Researcher: The target is antibiotic biosynthesis monooxygenase from Alphaproteobacteria.

Target sequence: MTHMGLFVRLDAKPGKEAALEKFLKDALPLAQAETGTPVWYAVKFGPSSFAIFDAFQNDGDRTAHLNGPIAAALMQNADELLATPPVIERWDVLAVK

Starting binder: MTKKELKKELKKNGKKLAKRLKDHPDMSKMLEENVEKIVKQKGSYRFFLDIIEDDYEYLKKKGEKDKEIFKLFEKIMKILKELIEADR

Modeller: All structures and binding outcomes here are computed predictions, not measurements.

Researcher: What does N34K+F48V+D54E do to the binder?

Modeller: It is predicted to weaken binding greatly. Lys34 lacks the hydrogen bond Asn34 made to the target's Gln76, and the smaller Val48 hardly reaches the target's Met75. Glu54 adds a salt bridge to the target's Arg62, but the looser cover over Met75 may outweigh it.

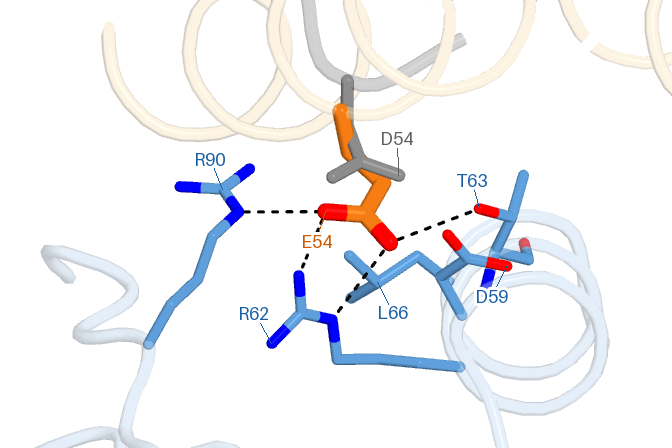
D54E beside target Arg62, Thr63 and Arg90, with the old side chain gray, the new one orange and target residues blue. Throughout, dashed lines are the polar contacts of just the one model drawn; the description keeps to bonds found in a majority of the models.

Researcher: And N34I+D50E?

Modeller: Predicted binding is much weaker. Ile34 cannot hydrogen-bond to the target's Gln76, and binder Gln41 also leaves that residue. Glu50 stays against the target's Ile88 and gains a backbone bond to its Arg90, so the trouble may lie around Gln76.

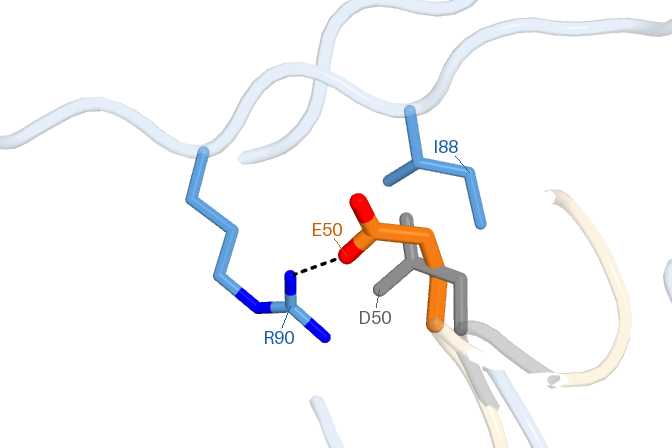
D50E with target Ile88 and Arg90.

Researcher: What about E32D+Q41M+G43K?

Modeller: This mutant is predicted to strengthen binding and becomes the best design so far. Gly43, in the binder's third helix, offered only a backbone bond to the target's Asp79. Lys43 keeps it, lies along the target's Ala78, Asp79 and Leu82, and bonds to the Leu82 backbone. That plausibly offsets both the like charge of target Lys13 nearby and the hydrogen bonds Met41 gives up. Position 32 makes no lasting contact either way.

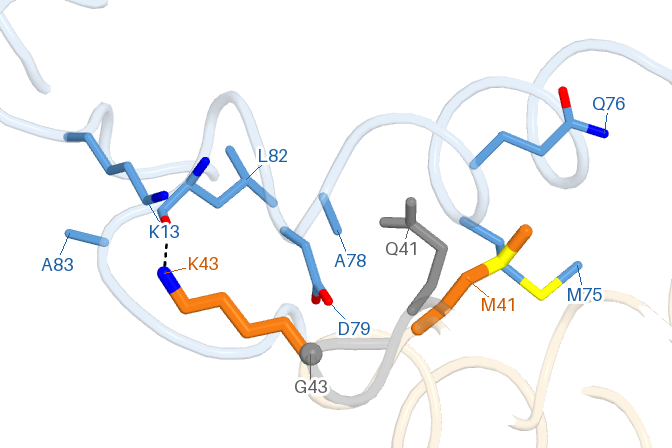
G43K and Q41M near target Lys13, Gln76, Asp79 and Leu82.

Researcher: Building on that, N34L+Y58K?

Modeller: Binding is predicted to weaken sharply, with no reliable placement of the binder. Asn34 touched the target's Met75, while Tyr58 covered its Asp59, Gly60 and Thr63. A flexible lysine may be a poor replacement for a flat ring over glycine, though Leu34 could also contribute.

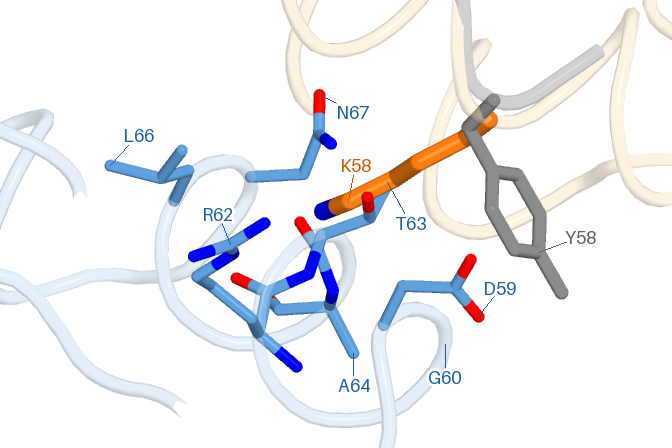
Y58K, overlaid on the earlier pose, with target Asp59, Gly60 and Thr63.

Researcher: How does M41K+F47I fare?

Modeller: It is predicted to weaken binding severely, leaving the docking uncertain. Met41 rested against the target's Gln76. Phe47 filled a hydrophobic patch including target Val8, Leu74, Met75, Pro86 and Ile88, which the shorter, branched isoleucine probably cannot span.

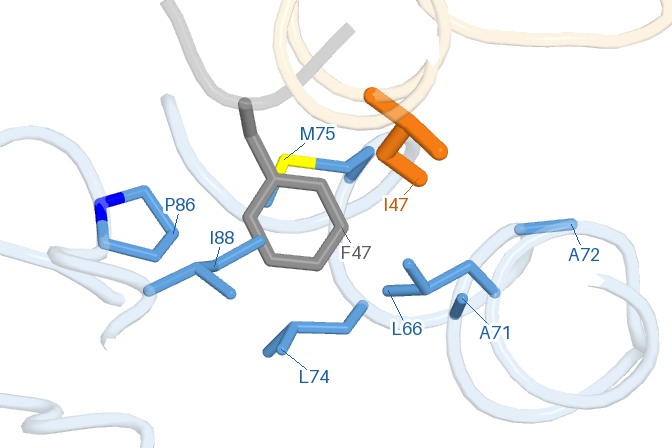
F47I among target Leu74, Met75, Pro86 and Ile88.

Researcher: And M41R+R46V+F48L?

Modeller: Expect much weaker binding. Arg41 gains a bond to the target's Gln76 backbone, Val46 meets its Pro85, and Leu48 still touches its Met75. However, binder Phe47 loses target Val8, and binder Asp50 loses its backbone-mediated bonds to the target's strand. The contacts don't single out a cause.

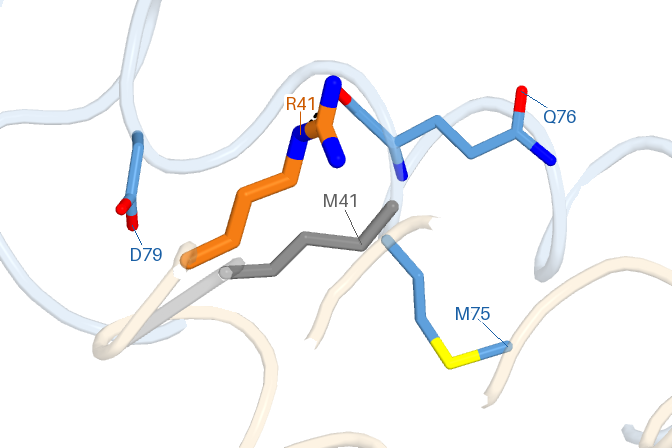
M41R with target Met75, Gln76 and Asp79.

Researcher: What happens with D26Q+M41Q?

Modeller: The pair is predicted to strengthen binding, making this the best design so far. Asp26, in the binder's second helix, only grazed the target's Ala64 and Asn67; the longer, neutral Gln26 settles against both and bonds to the Ala64 backbone. Glutamine returns to loop position 41, bonding to the backbone of target Gln76, Ala78 and Asp79 as methionine's side chain could not. Binder Asn34 also regains its bond to Gln76. Either substitution could be responsible.

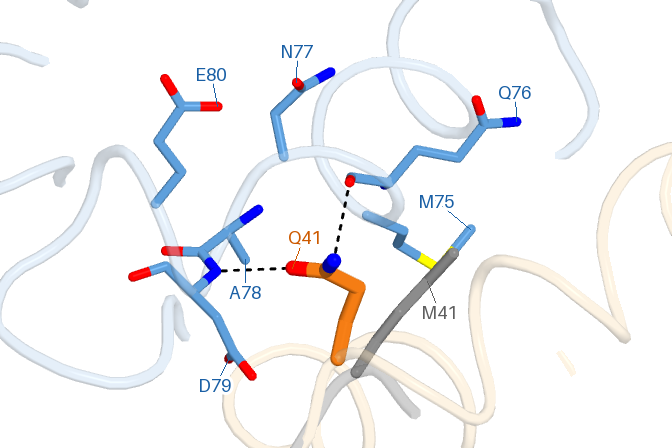
M41Q with target Gln76, Ala78 and Asp79.

Researcher: From there, Q26I+F47W+Y58F?

Modeller: Predicted binding weakens drastically, and no trustworthy arrangement emerges. Ile26 lacks the amide that bonded to the target's Ala64, Trp47 may be too bulky for the hydrophobic patch, and Phe58 drops the hydroxyl from the ring near the target's Asp59. Their effects can't be separated.

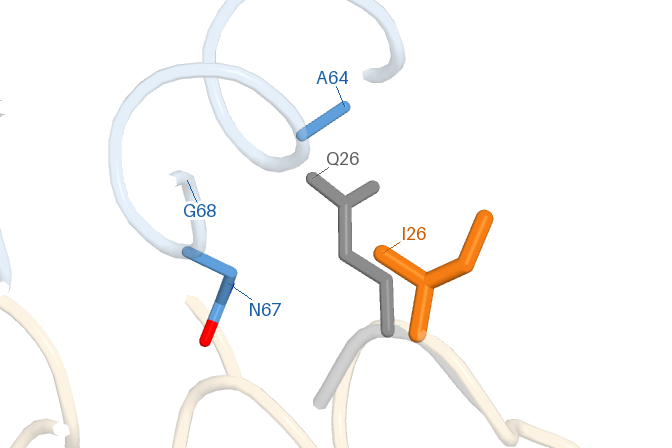
Q26I, overlaid on the earlier pose, with target Ala64, Asn67 and Gly68.

Researcher: What about I51A+D54E+K61Q?

Modeller: This is predicted to weaken binding greatly, and the binder's position becomes unclear. Alanine removes most of the side chain that lay against the target's Leu66 and Met75, and Gln61 cannot keep the salt bridge to its Asp59. Glu54 retains the charge that paired with target Arg90, but with a longer reach.

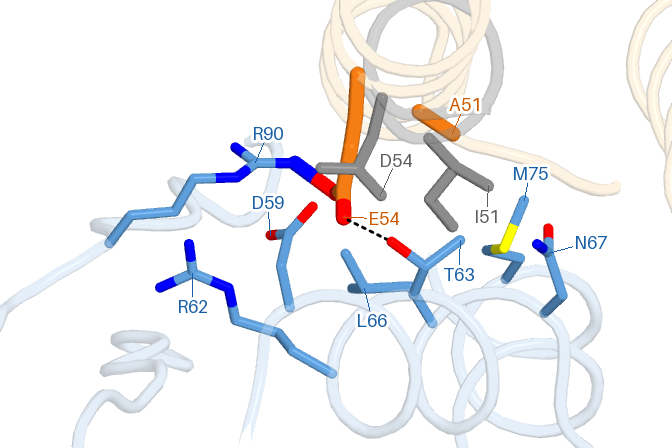
D54E and I51A with target Thr63, Leu66, Met75 and Arg90.

Researcher: And K43E+R46Q+D55E?

Modeller: A large weakening is predicted. Glu43 removes the like charge near the target's Lys13, but loses the bond to its Leu82 backbone and puts an acid beside its Asp79. Binder Ser44 also loses its bond to target Met75. Gln46 remains peripheral and Glu55 still bonds to target Asn67, so position 43 is the likeliest cause.

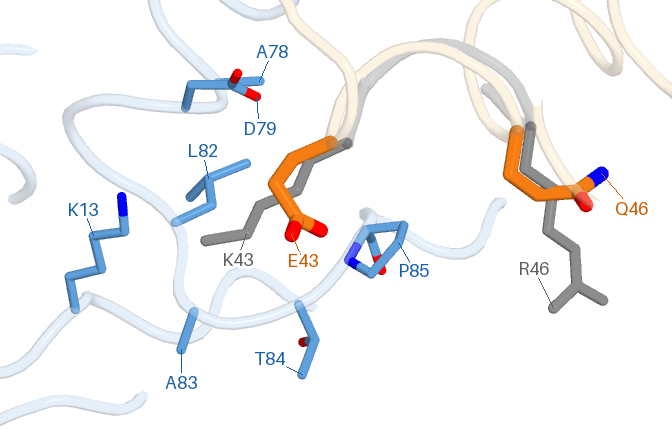
K43E and R46Q near target Lys13, Asp79, Leu82 and Pro85.

Researcher: How about N34Q+K37E?

Modeller: Binding is expected to weaken substantially. Gln34 touches the target's Met75 instead of bonding to its Gln76, and Glu37 only brushes Gln76, where Lys37 rested. Binder Gln41 pulls away from both target residues, suggesting that this whole corner loosens.

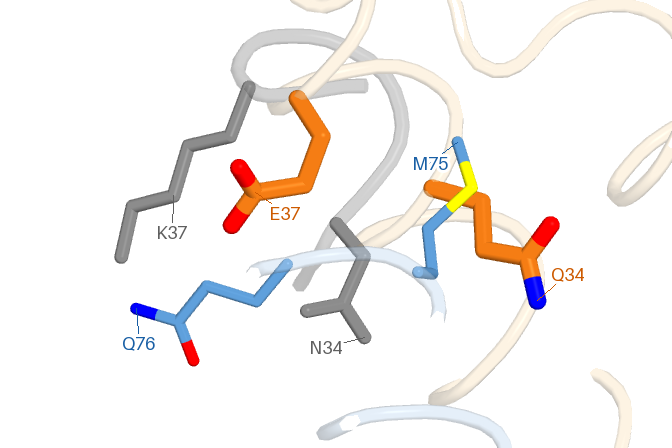
N34Q and K37E with target Met75 and Gln76, the old binder overlaid on the new pose.

Researcher: What does I51R+D54N do?

Modeller: It is predicted to weaken binding heavily, with no dependable binding mode. Arg51 brings a charge to where isoleucine met the target's hydrophobic Leu66 and Met75. Asn54 lacks the charge for the salt bridge to target Arg90. Both plausibly hurt.

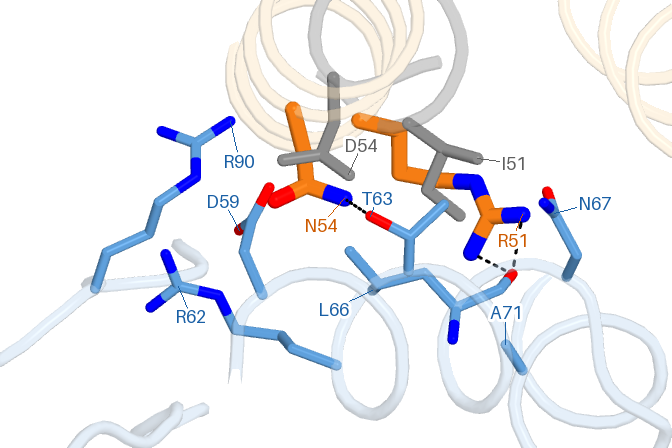
I51R and D54N with target Thr63, Leu66 and Arg90.

Researcher: And I38N+D50F?

Modeller: Much weaker binding is predicted. Phe50 extends to the target's Leu6 and Leu66 but gives up the salt bridge Asp50 made with its Arg90. Polar Asn38 leaves the target's Met75 for Gln76. The added hydrophobic contact apparently doesn't repay these losses.

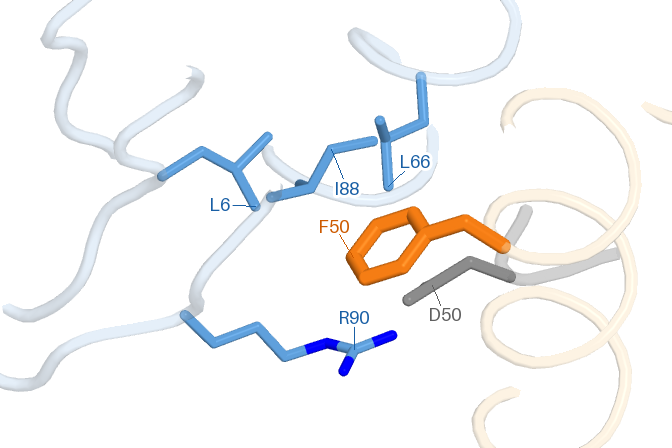
D50F with target Leu6, Leu66, Ile88 and Arg90.

Researcher: What about I38V+K42R+D50L?

Modeller: These substitutions are predicted to weaken binding considerably. Val38 still touches the target's Met75, and Arg42 keeps the backbone bond to its Asp79. Leu50, like Phe50, reaches target Leu66 but forfeits the Arg90 salt bridge, hinting that charge matters here. Binder Gln26 also sits less closely against the target.

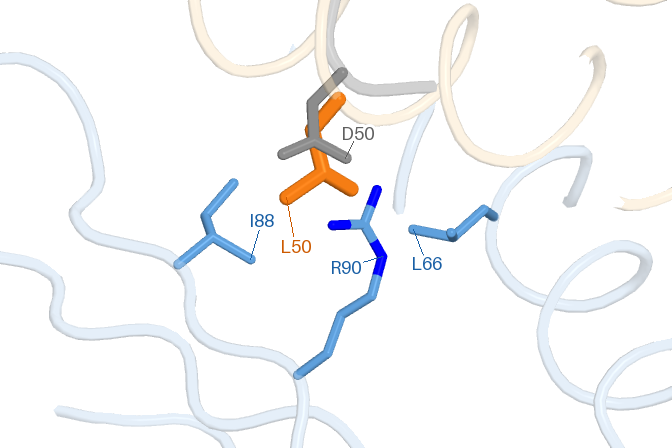
D50L with target Leu66, Ile88 and Arg90.

Researcher: How does R46L+D55L fare?

Modeller: It is predicted to weaken binding, though less than the other setbacks. Position 46 only skims the target's Val87, before and after. Leu55 touches the target's Asn67 but cannot hydrogen-bond as Asp55 did, and binder Met30 loses target Ala72 and Met75. Asn67 probably prefers a polar partner.

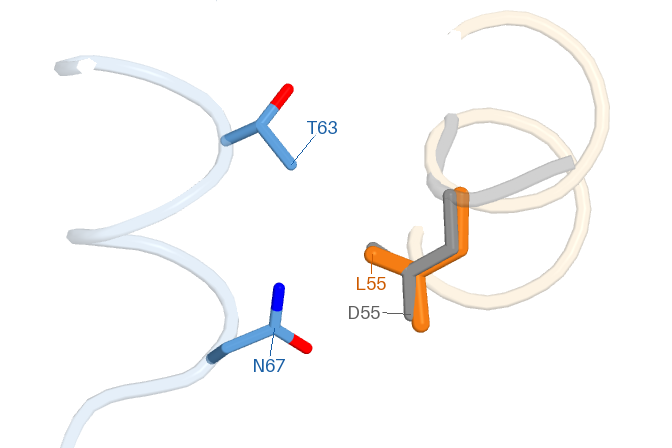
D55L with target Thr63 and Asn67.

Researcher: And N34H+Q41T+S44N?

Modeller: Predicted binding weakens markedly. His34 trades the bond to the target's Gln76 for contact with its Ala72 and Met75. Thr41 touches only target Asp79, probably too short to make glutamine's bonds to the target backbone. Asn44 keeps serine's bond to the Met75 backbone.

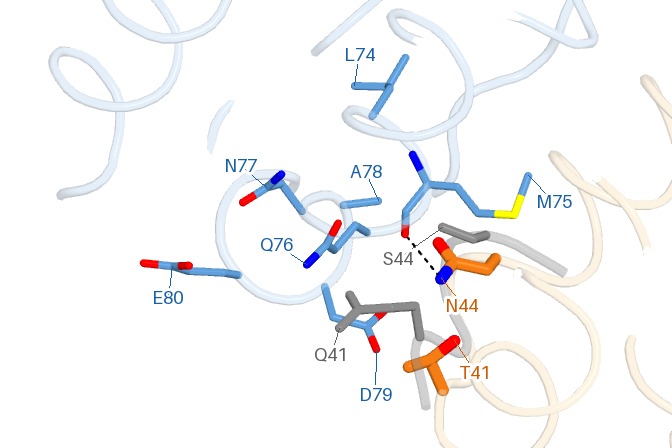
Q41T and S44N with target Met75, Gln76, Ala78 and Asp79.

Researcher: Which design is best overall?

Modeller: The one carrying D26Q+E32D+G43K, with position 41 back to glutamine. It is predicted to bind far more strongly than the start, with a confidently modelled interface.

Final binder: MTKKELKKELKKNGKKLAKRLKDHPQMSKMLDENVEKIVKQKKSYRFFLDIIEDDYEYLKKKGEKDKEIFKLFEKIMKILKELIEADR

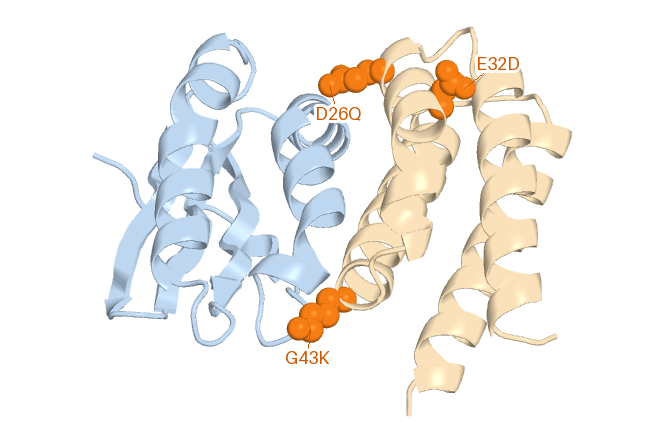
The final complex, with the target pale blue, the binder pale orange and side chains that differ from the start as orange spheres.

Researcher: What does this target want from a binder?

Modeller: The predictions favor a hydrophobic centre with a polar rim, although every mutant combines substitutions, so individual preferences are inferred. Binder Met30, Ile38, Phe47, Phe48 and Ile51 surround the target's Met75, with Phe47 also reaching its Leu74, Pro86 and Ile88.

Around them, the predictions favor glutamines at binder positions 26 and 41 to bond to target backbone, Asn34 and Lys37 against target Gln76, and Lys43 along target Asp79 and Leu82. Aspartates at 50 and 54 pair with the target's Arg90, and Asp55 bonds to its Asn67. Binder Tyr58 covers target Gly60, while binder Lys61 pairs with target Asp59.

They disfavor shrinking the central side chains or making them polar, enlarging Phe47, replacing Asn34, placing an acid at 43, and trading the rim's salt bridges or hydrogen bonds for extra hydrophobic contact.